User: The target is a DUF3775 domain-containing protein from Sphingomonadales: MDRRSILASLLAFDRPLPELNDALDGLEWSDEPVETLRRTHIAAVVRRFAAATLTAGEVEAWASLVESREDLGFEPRHEEAIADALFDLGNPDLQGALHEIVDDLLEALEG

The starting design is an 86-residue minibinder: SRERLLREILELIEEIRGFYRANERIIRREGGSALRRAKRALEKAGYLEIFAREVARGDTSPAETFRKVRAKVNFDLAMLRRRLAR

This is the structural model for those sequences.
């Protein structure tokens, strides 16, 4: 399974985190950006939380896993909004519980 | 103890800021992901200052959150060191 396909699956969050972690662990370290994290990827995850198909813990773990990658690019001209959103999702102890910030996150990502 | 917690928080703040000062030119030249990761670590140092003030006043309630933030900072610095070493 190639790196691009694994990263695309990570960004879509279309598999359980244990499966994503296992696939990523099989990759050599790389800092070459071969997939692009976009605002739509993050907004989709936030909406799945709002729809109760993802837990806050799953969202936090996903955001942390995405942030840990050195082989993802950020959507051009939206890098700061993406970085801020990942920080908020990955650090609820610092930024507030996810259910309290959903509307602000979606506004920042899509406004 | 409160004294140990405070010392550990202050040491982590200095580790973050000392690392950035020592590597600022390289981090800025690399830009992109390296610069973003460094900025995330520096942002966490700001929260650690708040924790240090609370602990200095006798409030040890930040201890658990500090341990979580420390783990994330340690990861950030490790990735930066790896990136800068190549």
């Amino acid at each position: 399974m190639d790196r691009r396909s694994i990263l695309a699956s990570l960004l879509a969050f279309d598999r359980p985190l244990p499966e994503l972690n296992d696939a990523l662990d099989g990759l050599e370290w790389s800092d070459e950006p071969v997939e692009t994290l976009r605002r739509t990827h993050i907004a989709a995850v936030v909406r799945r939380f709002a729809a109760a198909t993802l837990t806050a813990g799953e969202v936090e773990a996903w955001a942390s896993l995405v942030e840990s990658r050195e082989d993802l690019g950020f959507e051009p001209r939206h890098e700061e909004a993406i970085a801020d959103a990942l920080f908020d999702l990955g650090n609820p102890d610092l930024q507030g519980a996810l259910h309290e910030i959903v509307d602000d996150l979606l506004e920042a990502l899509e406004g | 103890s409160r004294e140990r917690l405070l010392r550990e928080i202050l040491e982590l703040i200095e580790e973050i800021r000392g690392f950035y000062r020592a590597n600022e030119r390289i981090i800025r030249r690399e830009g992109g992901s390296a610069l973003r990761r460094a900025k995330r670590a520096l942002e966490k140092a700001g929260y650690l200052e708040i924790f240090a003030r609370e602990v200095a006043r006798g409030d040890t309630s930040p201890a658990e959150t500090f341990r979580k933030v420390r783990a994330k900072v340690n990861f950030d610095l490790a990735m930066l060191r790896r990136r800068l070493a190549r």

How does it sit on the target?

Advisor: All structures and outcomes here are computed predictions, not measurements. The binder engages through helices 2 and 3. Its E43, K44 and Y47 gather around target F87, while Y47 and V69 rest against target L94. Binder R37, R40, K68, R83 and R86 form salt bridges with the target's acidic side chains.

User: Binder R82 in helix 3 and R86 at the tail both touch target W29, and R86 pairs with target D31. What do R82->L and R86->P do together?

Advisor: The predicted effect is negative. Neither new residue keeps a steady contact, although binder R36 and R37 gain hydrogen bonds to the target backbone. Losing the W29 and D31 contacts may explain the cost, but the mutations cannot be judged separately.

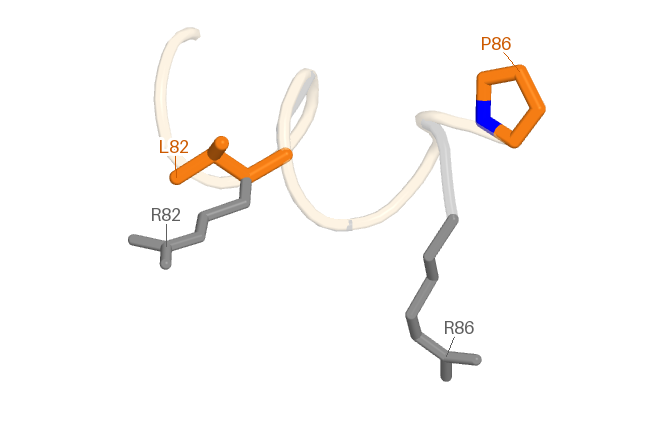
R82->L and R86->P, with the old binder laid onto the new pose, old side chains gray and new ones orange; target residues, blue in close-ups, are too distant to appear. Only one of the repeated predictions is pictured each time, with dashes for its possible hydrogen bonds; some don't hold up in repeat predictions, and the text doesn't count them.

User: Binder E43 in helix 2 lies against target F87. What about E43->S?

Advisor: This variant is far inferior to the starting design by the score, and it cannot be placed reliably on the target. Serine is probably too short to cover the aromatic ring.

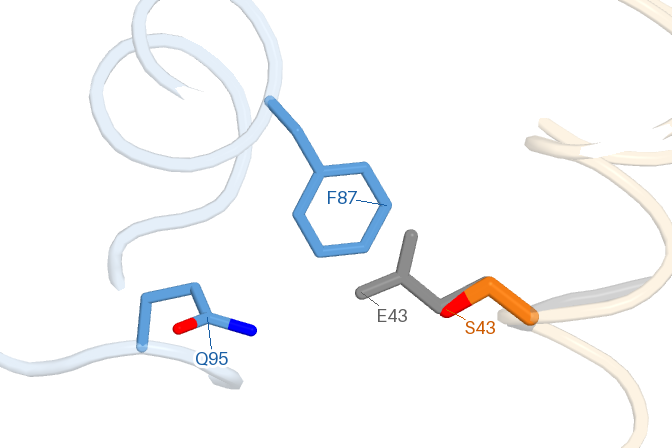
E43->S laid onto the earlier pose, with target F87 and Q95.

User: And E43->R, at that same contact with target F87?

Advisor: It is expected to enhance affinity and becomes the running best. Arginine still covers F87 and adds salt bridges to target D84 and D88. Contacts shift elsewhere, with binder F75 and M79 losing their packing, but the likely gain comes from replacing a negative charge with a positive one beside an acidic patch.

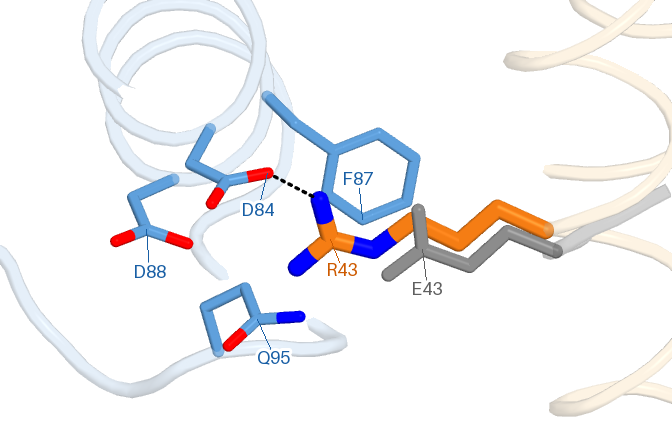
E43->R with target D84, F87, D88 and Q95.

User: Binder L12 in helix 1 has no lasting target contact. What does L12->A do?

Advisor: The predicted effect is neutral, so L12 stays. Alanine makes no contact either, as expected for a position outside the interface.

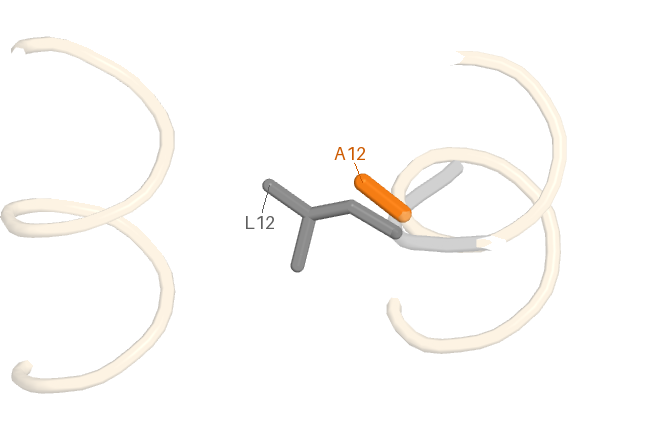
L12->A, with no target residue near enough to draw.

User: Binder R37 in helix 2 pairs with target E70 and hydrogen-bonds to the backbone of target S68. How does R37->M fare?

Advisor: It is inferior to the running best by the score. Methionine finds no stable partner, and binder K72 loses its hydrogen bond to target N91. The cost may come from losing these polar contacts with nothing gained in return.

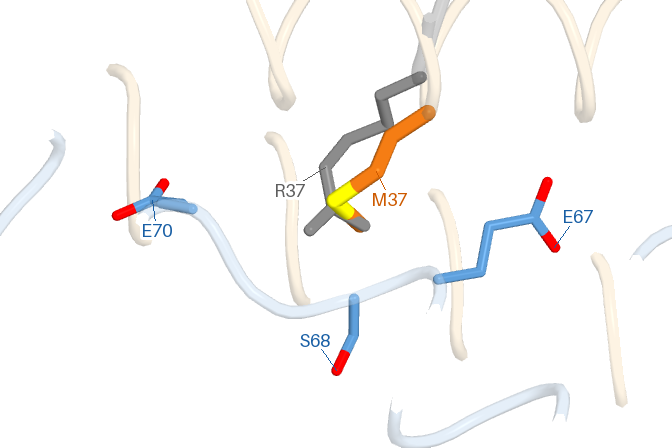
R37->M with target E67, S68 and E70.

User: Binder R43 touches target D84, D88 and F87. What happens with R43->M?

Advisor: The mutation is expected to reduce affinity sharply. Methionine still lies against F87 but cannot form the salt bridges, which suggests that packing alone is no substitute for arginine's charge.

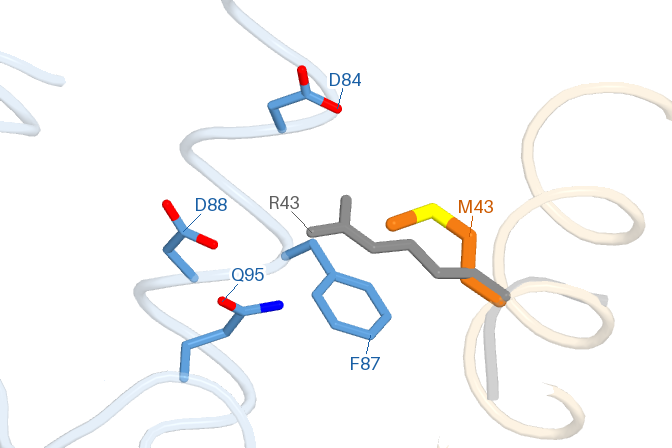
R43->M with target D84, F87, D88 and Q95.

User: Binder R37 contacts target S68 and E70, while Y47, also in helix 2, covers target F87 and L94 and hydrogen-bonds to Q95. What about R37->E with Y47->Q?

Advisor: The predicted effect is strongly negative, and no dependable binding arrangement emerges. Glutamate may repel E70, and glutamine lacks the ring that covers the hydrophobic patch. Either or both could be responsible.

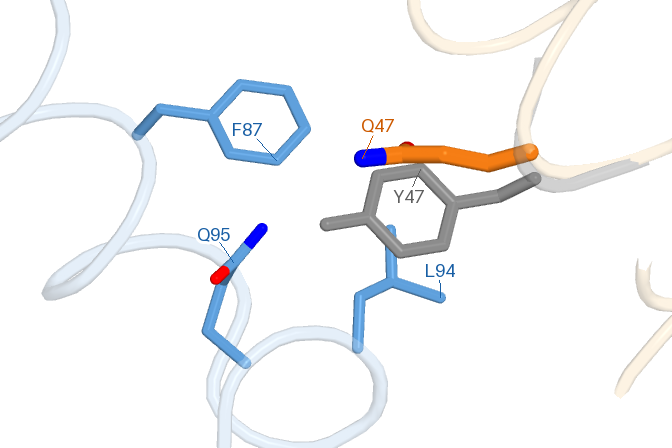
Y47->Q laid onto the earlier pose, with target F87, L94 and Q95.

User: In the running best, binder R86 only leans on target W29. What does R86->L do?

Advisor: The variant is about level by the score and is not kept. Leucine loses the W29 contact, so that contact probably contributes little.

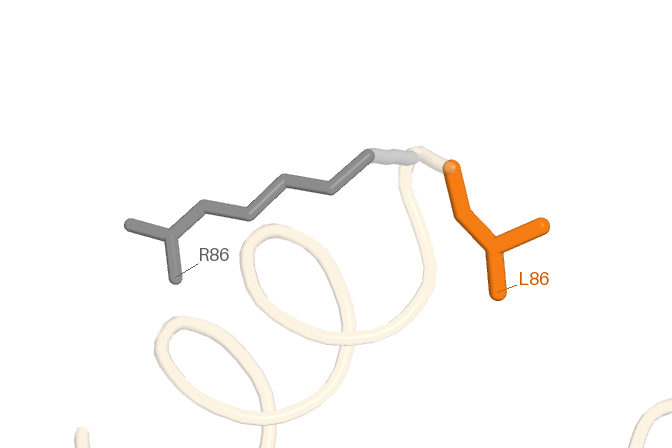
R86->L, with the old binder laid onto the new pose and no target residue close enough to draw.

User: Binder R40 in helix 2 lies against target E67 and F87, with a salt bridge and a backbone hydrogen bond to E67. What about R40->V?

Advisor: Predicted affinity is essentially unchanged, and R40 stays. Valine gives up the polar bonds but still touches both residues, suggesting that packing is enough here.

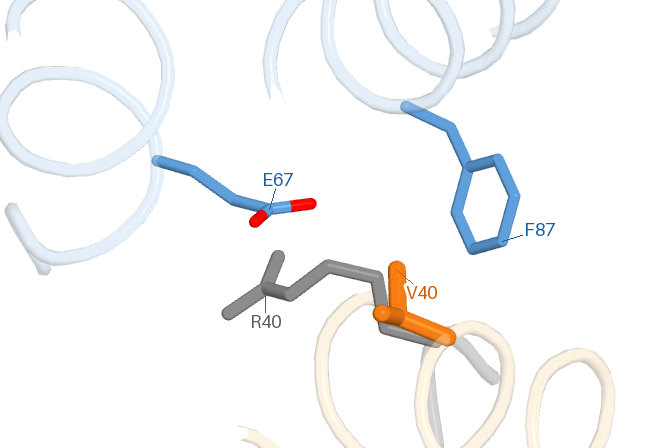
R40->V with target E67 and F87.

User: And R86->A, shortening the binder side chain that touches target W29?

Advisor: The predicted effect is neutral, leaving the running best as it is. Alanine has no lasting contact, another sign that this terminal arginine is dispensable.

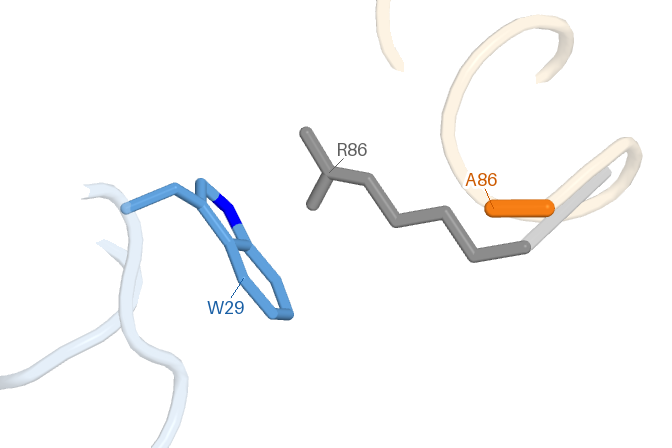
R86->A with target W29.

User: Binder K44 in helix 2 rests on target F87, and binder R86 on target W29. How do K44->R and R86->M fare together?

Advisor: By the score, the pair is inferior. Both packing contacts survive, R44 adds a hydrogen bond to target N91, and binder K39 gains a salt bridge to target E80. The contacts do not explain this result.

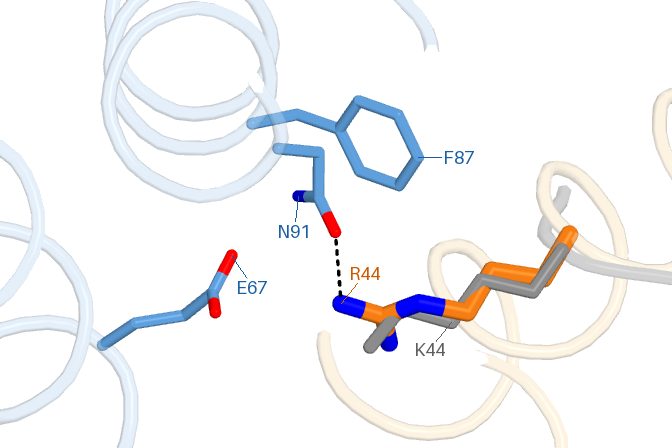
K44->R with target E67, F87 and N91.

User: Binder K68 in helix 3 forms a salt bridge with target D93. What does K68->I do?

Advisor: It is expected to leave affinity about the same and is not carried forward. Isoleucine only grazes D93. The bridge may be worth little, as is common where water competes for the charges.

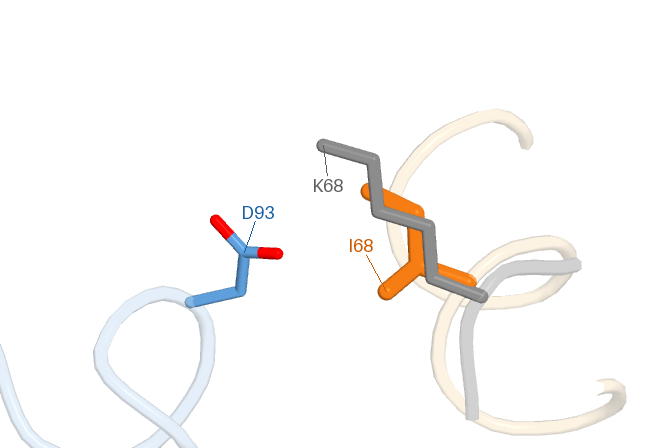
K68->I with target D93.

User: What about R43->A, where the binder's arginine meets target D84, D88 and F87?

Advisor: This variant is far inferior by the score, and its position on the target is uncertain. Alanine offers neither charge nor reach, so it presumably forfeits both the salt bridges and the packing.

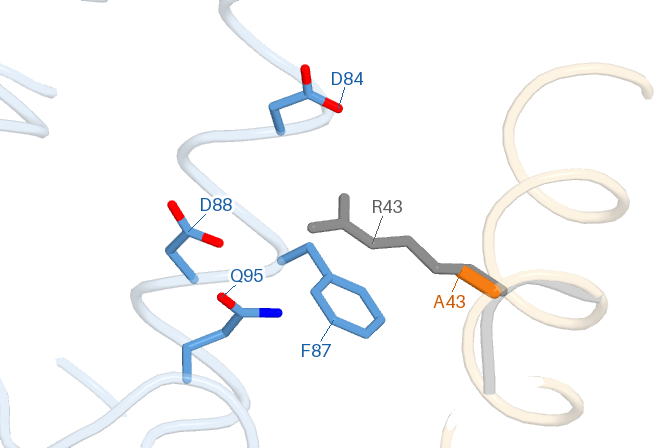
R43->A with target D84, F87, D88 and Q95.

User: Binder K72 in helix 3 pairs with target E60 and hydrogen-bonds to target N91 and the G90 backbone. What happens with K72->L?

Advisor: A large negative effect is predicted. Leucine merely brushes N91, and binder R40 loses its hydrogen bond to the backbone of target E67. This polar site appears to need lysine's long reach and charged, hydrogen-donating tip.

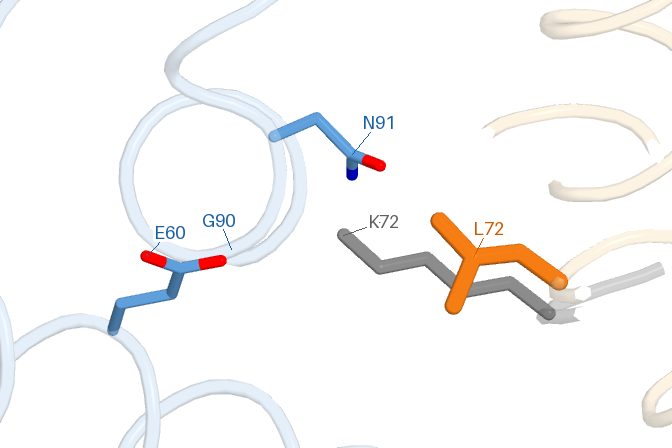
K72->L with target E60, G90 and N91.

User: Binder R40 bonds to target E67 and touches target F87. How does R40->E fare?

Advisor: It is expected to reduce affinity. Glutamate makes only glancing contact with target A83 and F87, though binder R37, F75 and M79 gain contacts. Since valine is tolerated, the likely problem is repulsion from E67 and the loss of packing.

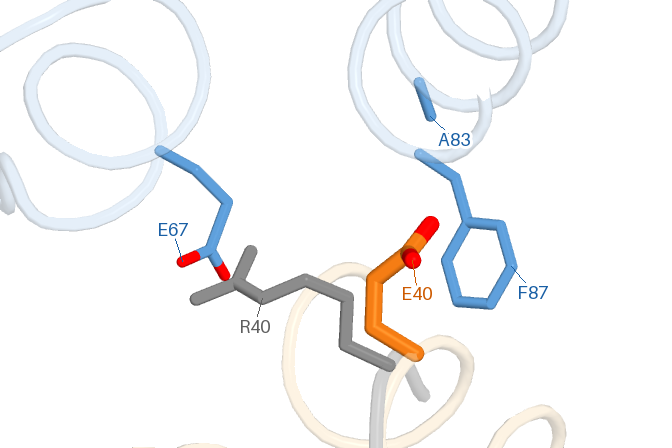
R40->E with target E67, A83 and F87.

User: In helix 2, binder S33 touches target E70, and binder K44 touches target F87. What do S33->A and K44->Y do together?

Advisor: The variant is superior by the score, and both mutations enter the running best. A33 has no steady contact, while Y44 spreads over target F87, N91 and L94 and hydrogen-bonds to N91. Binder F75 and M79 regain their packing, and K72 loses its bridge to target E60. Tyrosine's ring and hydroxyl plausibly suit this hydrophobic patch with its polar rim, but neither mutation is tested alone.

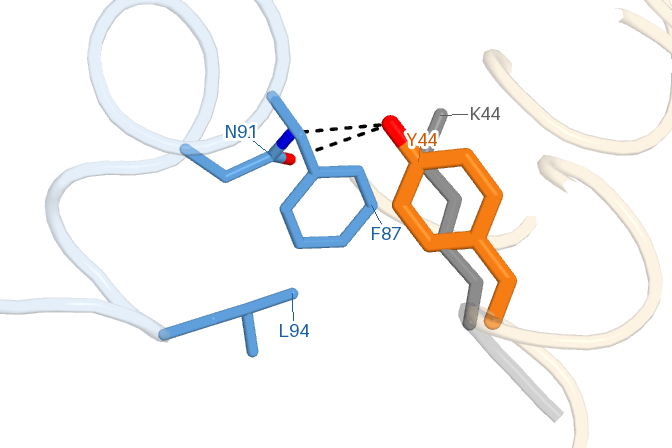
K44->Y with target F87, N91 and L94.

User: Binder R37 now pairs with target E70 and hydrogen-bonds to the backbone of target E67. What about R37->A?

Advisor: The predicted effect is positive, making this the running best. Alanine has no lasting contact itself, but binder A33 now touches E70, R82 forms a salt bridge with it, and K72 hydrogen-bonds to target S64. Binder R40 loses its bridge to E67. A small residue may let neighbours settle and take over E70, which does not happen with methionine. That variant lacks A33 and Y44, however, so the background could matter as much as size.

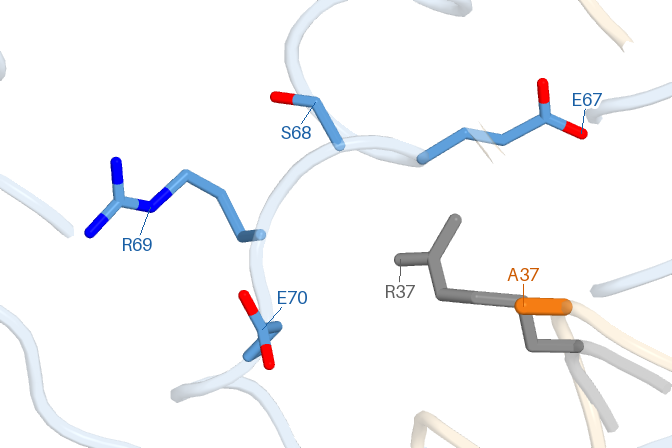
R37->A with target E67, S68, R69 and E70.

User: Binder M79 in helix 3 sits against target E70. What does M79->L do?

Advisor: The two designs are comparable by the score, so M79 stays. Leucine seems to supply similar packing against E70, although binder K72 loses its hydrogen bond to target S64.

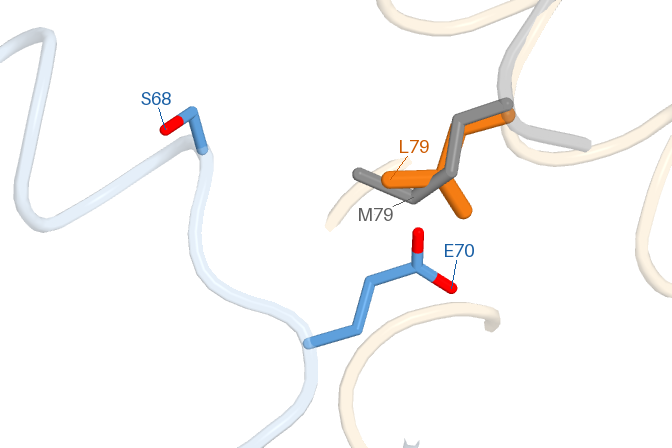
M79->L with target S68 and E70.

User: Binder K39 in helix 2 just grazes target E80. What about K39->R?

Advisor: No real change in affinity is predicted, and K39 is retained. Arginine finds no steady partner, consistent with a position at the edge of the interface.

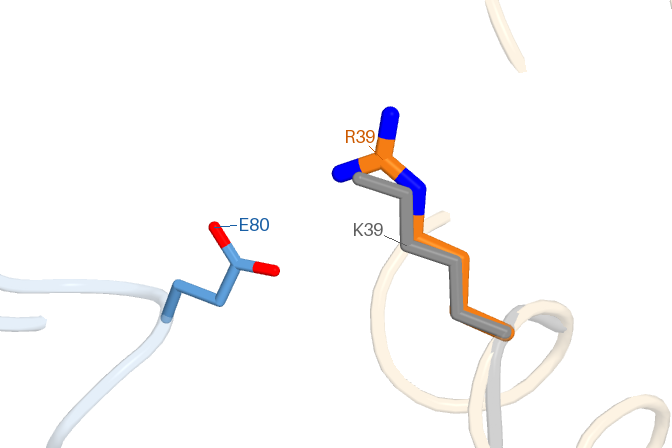
K39->R with target E80.

User: Which design is best overall?

Advisor: The one carrying S33->A, R37->A, E43->R and K44->Y is far superior to the starting design by the score, and its interface is predicted with confidence. Its sequence is: SRERLLREILELIEEIRGFYRANERIIRREGGAALRAAKRALRYAGYLEIFAREVARGDTSPAETFRKVRAKVNFDLAMLRRRLAR

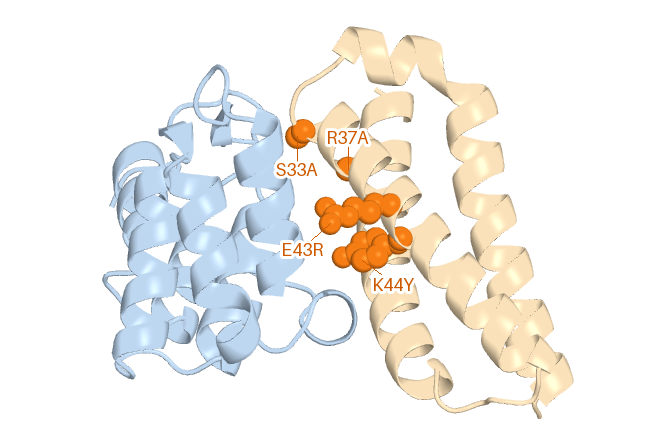
The final complex, with the target pale blue, the binder pale orange and the side chains that differ from the start as orange spheres.

User: What does this target want from a binder?

Advisor: The predictions favor covering target F87 and L94 while satisfying the polar groups around them. At binder position 43, they favor arginine, long enough to lie on F87 and charged to pair with target D84 and D88. At binder 72, they favor lysine, which donates hydrogen bonds around target G90. Tyrosines at binder 44 and 47 cover the hydrophobic patch and bond to target N91 and Q95, though the evidence for each comes from paired mutations. Alanine is favored at binder 37 in the final setting, where other residues engage target E70.

Not every salt bridge appears to matter: binder 40 tolerates valine and 68 isoleucine. Binder 12, 39, 79 and 86 also accept the single mutations tried. The predictions disfavor short or uncharged side chains at binder 43, a hydrophobic replacement at 72, and a negative charge at 40 facing this acidic surface.